# Side-chain replacements in a nanobody against an FeS cluster biogenesis protein

The nanobody covers a patch of strands and neighbouring loops on an FeS cluster biogenesis domain-containing protein from Candidatus Yanofskybacteria. Nothing was measured: all structures and outcomes here are computed predictions.

Target: MATLVGEIKGINNPELTIEVTGQAAEEIVKILYKNSARGLRIAVKGGGCSGMEYVIQLENGPHPTDTIFSGQIIIRDHVETYTIVIDPKSSAYVKGLQIDWEISNLSPRLVFKNPNARSSCSCGLSFDPKVKT

Starting nanobody: QVQLVESGGGLVQAGASLRLSCAASGSIGKVTIQQVGWYRQAPGKQRELVAAIYVTFNYTNYADSVKGRFTISRDRAKNMVYLQMNSLKPEDTAVYYCNFIYFYRLKLEESWGQGTQVTVSS

Backbone model:
């Protein structure tokens, strides 16, 4: 089955765009459902293998300065909506970001790819210990 | 697809109150609302956010200049959004626009009203 690729704009910051693949969107919907969360926060912190690391967190109450992205996907004939939240500091590092889902020998995970990044490392994912994947 | 009509604007003195209304019609029963809000534009200035309800989070955001004076609210049954504006100041003079952001047939769309003038005299 072909993977749908979706570009979404910040509803409160339309100049900021991220890309979420159909596989990633489906997994984000599952994560939010399993954890009874309203949105998924993506943040960038120092300390990953390229000096920066992507971190995901559950989000139920964004700050006024956060950028909010909404997407929709069809799962088994149901329309599902998902929401991603990115803080202002992290938004500087996520322009053109692609969020995908990869199955690896170790475990399936969300992956974060920036085609314009000087570093080629895409493995800086860190989960909140309470996120159920 | 969603049509918006604002009402309730007018000329008032500083310190007065006004309540703006936004009536939504058209495909409103076929959409998934993400955000409803009020924006304003004063002459020679860019349009700015006044208040918004982010539906997913059940969260309301206000511009700093109106916090404590303005209240956004929504009547889902009547497809109405309101802006209660108290302690109005001359700086609040602007055209006020209602805005809905929603999914229709898997596509994120937005609708704007034509605007309602609010003029606050000193």
């Amino acid at each position: 089955m072909a993977t749908l690729v979706g570009e979404i704009k910040g509803i409160n910051n339309p100049e900021l765009t991220i890309e979420v693949t159909g596989q990633a969107a489906e997994e984000i919907v599952k994560i939010l459902y399993k954890n009874s969360a309203r949105g998924l926060r993506i943040a960038v912190k120092g300390g990953g293998c390229s000096g920066m690391e992507y971190v995901i967190q559950l989000e139920n109450g964004p700050h006024p300065t956060d950028t909010i992205f909404s997407g929709q996907i069809i799962i088994r004939d149901h329309v599902e909506t998902y929401t991603i939240v990115i803080d202002p500091k992290s938004s500087a590092y996520v322009k053109g970001l692609q969020i995908d889902w990869e199955i690896s020998n170790l475990s399936p995970r969300l992956v974060f790819k920036n085609p314009n990044a000087r570093s080629s490392c895409s493995c800086g994912l860190s989960f909140d210990p309470k996120v159920k994947t | 697809q969603v049509q918006l009509v604002e009402s309730g604007g007018g000329l008032v003195q500083a310190g007065a109150s006004l309540r703006l209304s936004c009536a939504a019609s058209g495909s409103i029963g076929k959409v998934t609302i993400q955000q409803v809000g009020w924006y304003r534009q004063a002459p020679g200035k860019q349009r700015e956010l006044v208040a918004a309800i982010y539906v997913t989070f059940n969260y309301t955001n206000y511009a700093d200049s109106v916090k404590g004076r303005f209240t956004i609210s929504r009547d889902r049954a009547k497809n109405m959004v309101y802006l209660q504006m108290n302690s109005l100041k001359p700086e609040d003079t602007a055209v006020y626009y209602c805005n809905f952001i929603y999914f229709y047939r898997l596509k994120l769309e937005e609708s704007w009203g034509q605007g309602t003038q609010v003029t606050v005299s000193s």

Numbering runs sequentially along each chain, without an antibody numbering scheme. Every replacement is in the binder, and each candidate is compared with the baseline, the best design so far.

## 1. Phe57Tyr and Tyr59Thr

In CDR2, Phe57 lies among target residues including Arg38, Pro62, Ile68 and Val85, and its backbone hydrogen-bonds to Arg38. Tyr59 touches target Pro64. What follows from Phe57Tyr with Tyr59Thr?

The pair is predicted to be very damaging, leaving no reliable pose. The added hydroxyl may suit the largely nonpolar site poorly, but either replacement could be responsible.

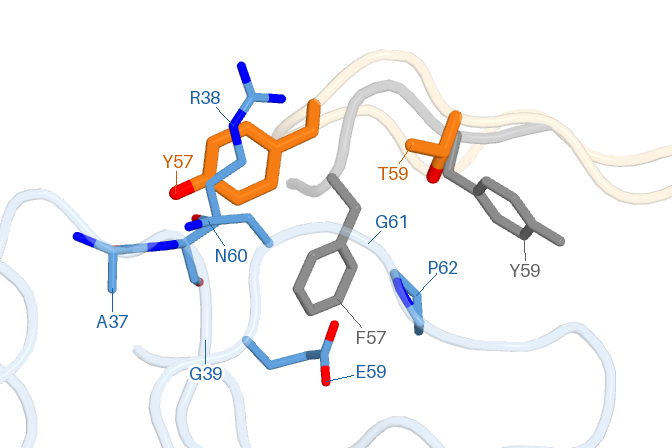
Phe57Tyr and Tyr59Thr laid onto the baseline pose near target Arg38 and Pro62, with old side chains gray, new ones orange and target residues blue. Only one of the repeated predictions is pictured each time, with dashes for its possible hydrogen bonds; the text follows the consensus of the predictions, so the two can differ.

## 2. Phe57Trp

Phe57 also meets target Gly39, Glu59, Asn60 and Thr83. How does Phe57Trp fare in these surroundings?

It brings a large predicted loss, and the binder's placement becomes uncertain. The bigger ring may crowd the site.

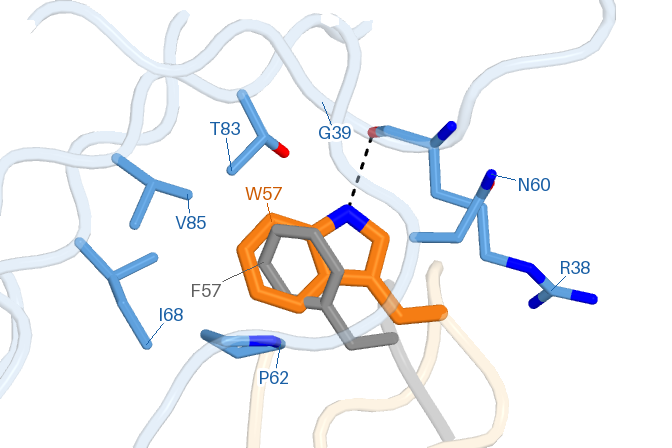
Phe57Trp with target Arg38, Pro62, Ile68 and Val85.

## 3. Tyr54Glu

Tyr54, in CDR2, rests against target Asn12 and Ile68. What does Tyr54Glu do?

It is expected to hurt. No dependable pose emerges, perhaps because a carboxylate cannot cover nonpolar Ile68 as a ring does.

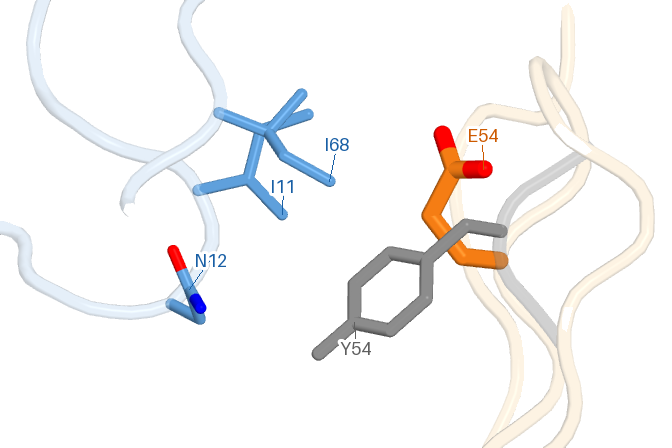
Tyr54Glu with target Ile11, Asn12 and Ile68.

## 4. Thr56Lys

Thr56, also in CDR2, touches target Arg38 and Thr83. Does Thr56Lys suit these neighbours?

The replacement is predicted to be severely damaging, with no trustworthy pose. Lysine's length, or its positive charge beside Arg38, is a plausible cause.

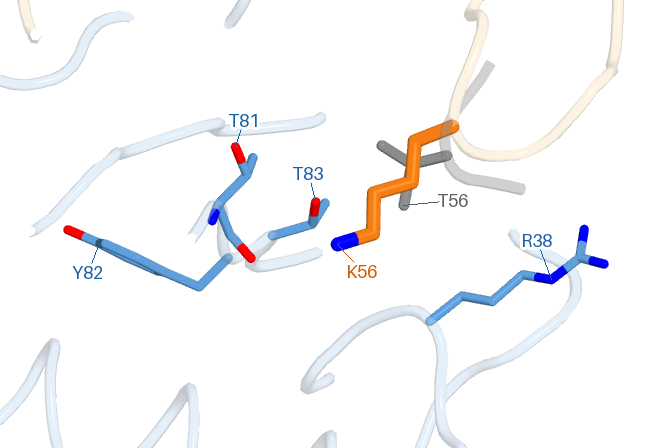
Thr56Lys with target Arg38, Thr81 and Thr83.

## 5. Phe57Gly

Phe57 meets the target through its ring and through its backbone bond to Arg38. What happens with Phe57Gly, which keeps only the backbone?

A large loss is predicted, and the complex cannot be modelled with confidence. Removing the ring probably empties the site and loosens the loop.

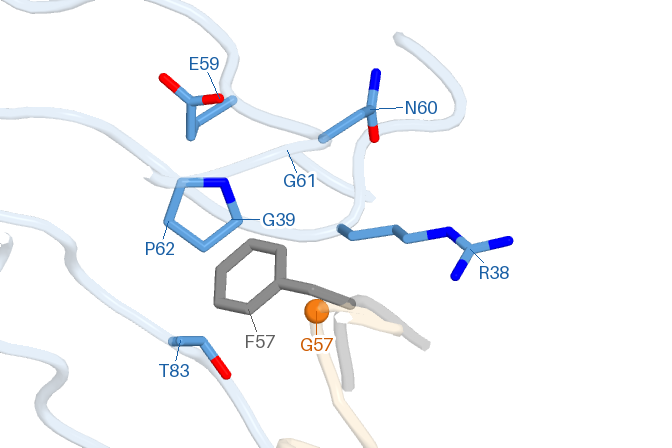
Phe57Gly laid onto the baseline pose near target Arg38, Gly39 and Pro62.

## 6. Leu106Trp

In CDR3, Leu106 sits against target Gln72, Ile74 and Val79. How does Leu106Trp compare?

It is expected to hurt, and the pose becomes doubtful. Tryptophan is hydrophobic too, but may be too bulky here.

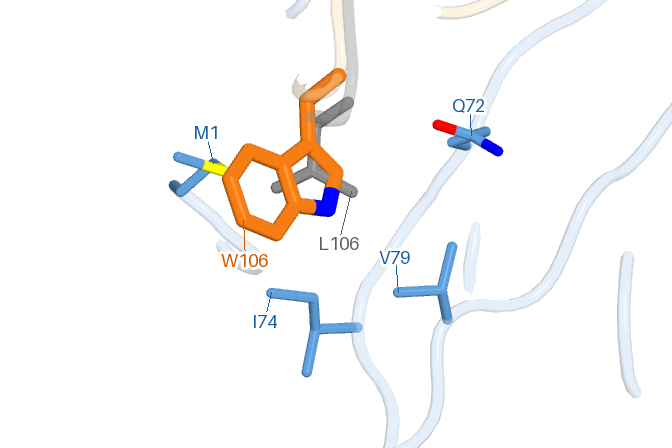
Leu106Trp with target Gln72, Ile74 and Val79.

## 7. Gln34Glu and Phe103Trp

Gln34 of CDR1 hydrogen-bonds to target Ser70, while Phe103 of CDR3 lies along target Ser70, Gly71 and Gln72. What comes of Gln34Glu with Phe103Trp?

The pair is predicted to be advantageous and enters the baseline. Glu34 keeps its bond, and Trp103 adds another to Ser70 while covering the same stretch, although binder Asn61 leaves target Pro64. The indole's ability to donate a hydrogen bond may matter, but neither replacement is isolated.

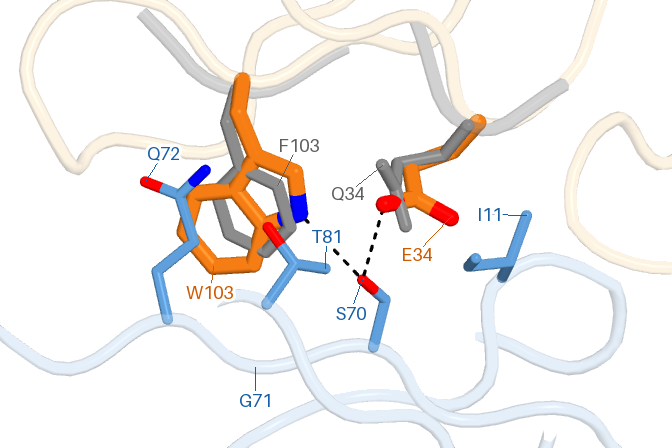
Gln34Glu and Phe103Trp with target Ser70, Gly71 and Gln72.

## 8. Tyr59Leu

Tyr59 touches Pro64 in a target loop. What is the effect of Tyr59Leu?

This is a large predicted gain, and it is carried forward. Leu59 meets both Pro62 and Pro64, and binder Asn61 returns to Pro64. A compact nonpolar side chain probably nestles better against the proline rings.

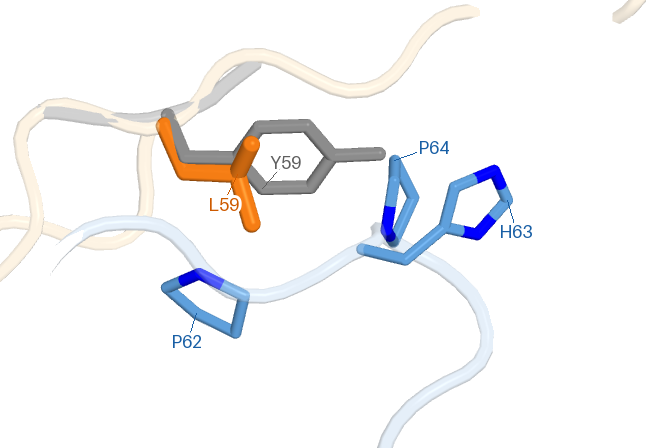
Tyr59Leu with target Pro62, His63 and Pro64.

## 9. Leu106Ser

Leu106 still covers target Gln72, Ile74 and Val79. Is Leu106Ser an improvement or a setback?

The result is a predicted loss. Serine only grazes Gln72, and binder Ile101 parts from target Ile11. With tryptophan also unfavourable, the site seems to prefer a medium-sized hydrophobic group.

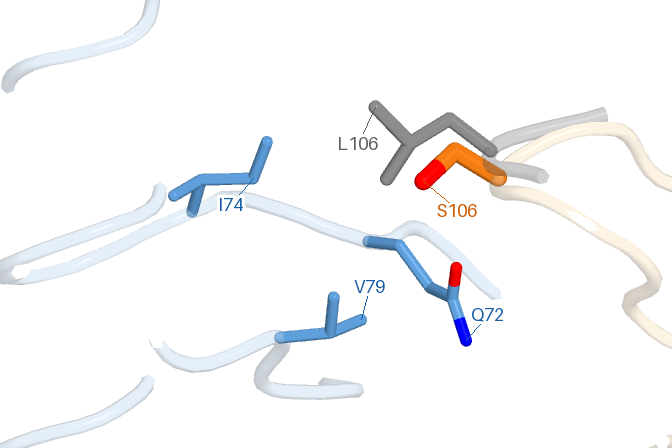
Leu106Ser with target Gln72, Ile74 and Val79.

## 10. Asn58Gln

Asn58, in CDR2, just brushes target Arg38. What does lengthening it through Asn58Gln do?

It is predicted to be tolerated, with no real change, so the baseline keeps asparagine. Glutamine stays equally distant, suggesting that this side chain adds little to the interface.

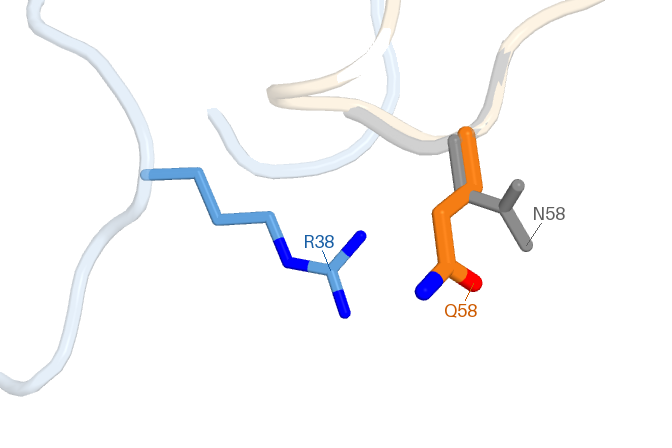
Asn58Gln with target Arg38.

## 11. Gln35Arg

Gln35 of CDR1 leans on target Ile11. How does Gln35Arg fare?

It is expected to help, and Arg35 joins the baseline. Arginine touches the same Ile11, while binder Phe57 loses touch with target Glu59. These contacts do not explain the gain.

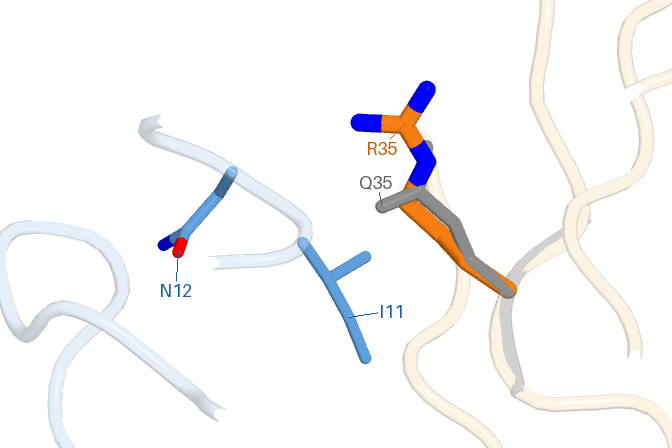
Gln35Arg with target Ile11 and Asn12.

## 12. Tyr54Asn

Tyr54 spans target Asn12 and Ile68. What happens with the smaller, neutral amide of Tyr54Asn?

A large predicted loss follows. Asn54 scarcely reaches Ile68 and misses Asn12, and binder Leu59 comes away from target Pro64. Since glutamate also hurts, the missing ring is a likelier cause than charge alone.

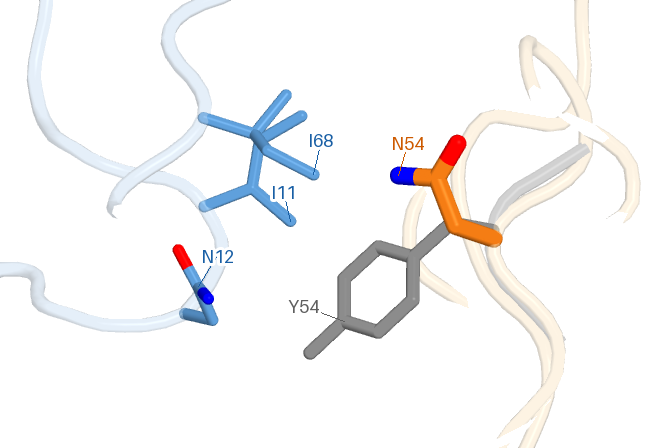
Tyr54Asn with target Ile11, Asn12 and Ile68.

## 13. Arg35Ile

Arg35 lies against target Ile11. What does Arg35Ile, placing one isoleucine beside another, achieve?

It is predicted to be very damaging. The Ile11 contact persists, so the contacts offer no explanation. Isoleucine's branching close to the backbone might disturb the local shape.

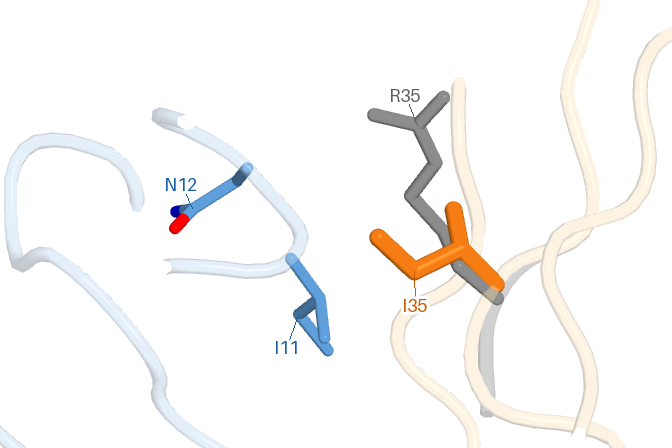
Arg35Ile with target Ile11 and Asn12.

## 14. Leu59Tyr

Leu59 rests on target Pro62 and Pro64. How does Leu59Tyr, restoring the starting residue, perform in this baseline?

It is expected to hurt. Tyrosine touches both prolines and binder Phe57 regains target Glu59, but binder Asn61 loses Pro64. Leucine's advantage therefore seems to lie in its fit, beyond simply reaching Pro62.

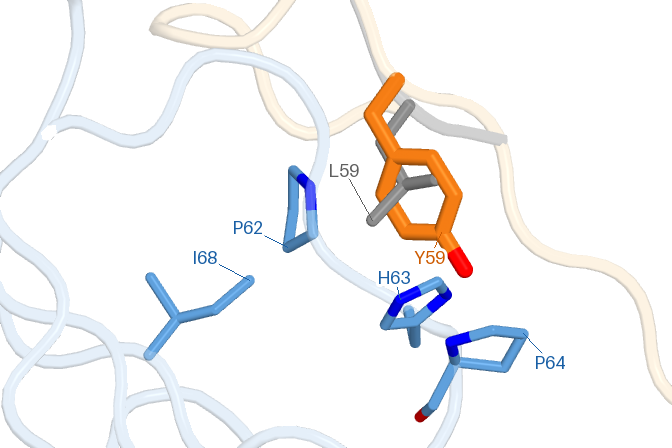
Leu59Tyr with target Pro62, His63 and Pro64.

## 15. Phe57Trp and Trp103Phe

Phe57 bonds through its backbone to target Arg38, and Trp103 hydrogen-bonds to target Ser70. What results from swapping the ring types, Phe57Trp with Trp103Phe?

The swap is a predicted loss. Both rings keep their neighbours, but both hydrogen bonds disappear. Binder Thr56 trades its packing against Arg38 for a backbone bond to it, and binder Glu34 loses a contact with target Ile11. Phe57Trp alone hurts in candidate 2, so the effect of Trp103Phe remains unclear.

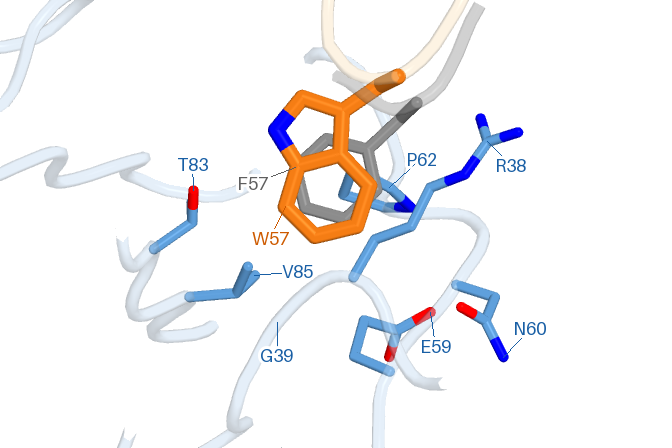
Phe57Trp with target Arg38, Pro62, Thr83 and Val85.

## 16. Leu59Trp

Leu59 covers target Pro62 and Pro64. What does the broader surface of Leu59Trp bring?

It is predicted to be damaging. Tryptophan reaches target His63 as well as both prolines, binder Thr56 gains a backbone bond to target Arg38, and binder Phe57 touches target Glu59. Added contacts need not mean a better fit: like tyrosine, tryptophan may be too bulky.

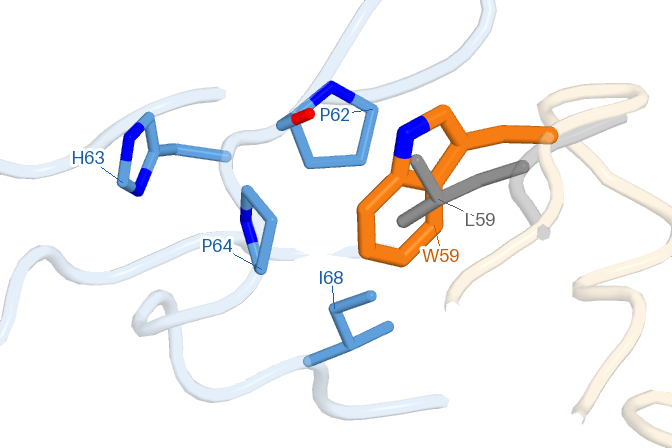
Leu59Trp with target Pro62, His63 and Pro64.

## 17. Glu34Arg and Phe57Tyr

Glu34 touches target Ile11 and hydrogen-bonds to target Ser70, while Phe57 occupies the site beside target Arg38. How do Glu34Arg and Phe57Tyr fare together?

They are expected to hurt badly, and no credible pose remains. Arginine may disrupt the Ser70 bond, or the hydroxyl may crowd position 57. Tyr57 also appears in candidate 1, but never alone, so blame cannot be assigned.

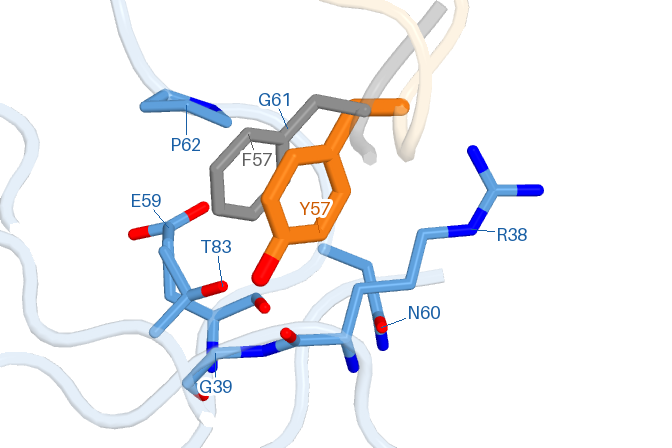
Phe57Tyr laid onto the baseline pose near target Arg38, Gly39 and Pro62.

## 18. Arg35Ser

Arg35 contacts target Ile11. What is the effect of shortening it through Arg35Ser?

The replacement is predicted to be tolerated, about level with the baseline, which keeps arginine. Serine hardly meets Ile11 and binder Glu34 leaves it, while binder Thr56 and Phe57 pick up target Thr83 and Glu59, respectively. Neither positive charge nor close packing appears essential at position 35.

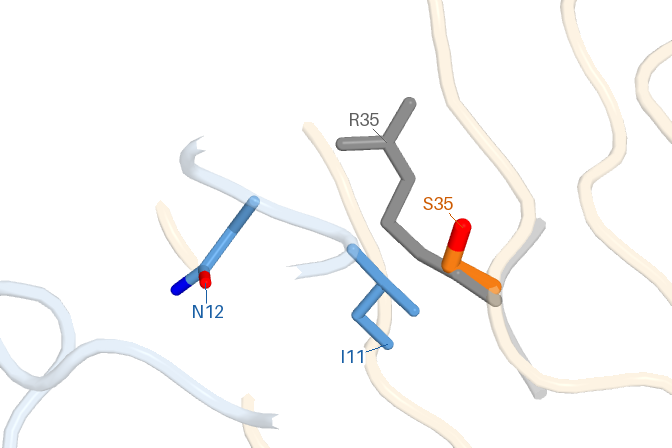
Arg35Ser with target Ile11 and Asn12.

## The resulting design

The best design is candidate 11, carrying Gln34Glu, Gln35Arg, Tyr59Leu and Phe103Trp. It shows a large predicted gain over the start, and its interface is modelled with confidence.

Final nanobody: QVQLVESGGGLVQAGASLRLSCAASGSIGKVTIERVGWYRQAPGKQRELVAAIYVTFNLTNYADSVKGRFTISRDRAKNMVYLQMNSLKPEDTAVYYCNFIYWYRLKLEESWGQGTQVTVSS

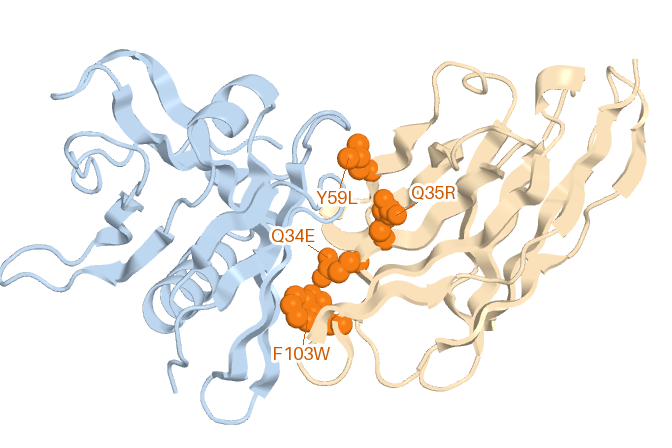
The whole final complex, with the target pale blue, the binder pale orange and side chains that differ from the start as orange spheres.

## What this target wants from a binder

The predictions favor a closely fitted CDR2. Phenylalanine at binder position 57 fills the site around target Arg38, Pro62, Ile68 and Val85. It is supported by tyrosine at 54 over target Asn12 and Ile68, small threonine at 56 beside target Arg38, and leucine at 59 against the target's prolines.

Along the target strand from Ser70 to Gln72, they favor binder Glu34 and Trp103 as a pair, both hydrogen-bonded to Ser70. Binder position 106 suits a medium-sized hydrophobic side chain against target Ile74 and Val79. Arginine or serine serves at binder position 35, and asparagine or glutamine at 58.

The predictions argue against glycine or tryptophan at binder position 57, glutamate or asparagine at 54, lysine at 56, large aromatics at 59, isoleucine at 35, and serine or tryptophan at 106. Tyr57, Thr59 and Arg34 are suspect, though seen only in combinations. Overall, they favor side chains sized to their sites over those that simply touch more of the target.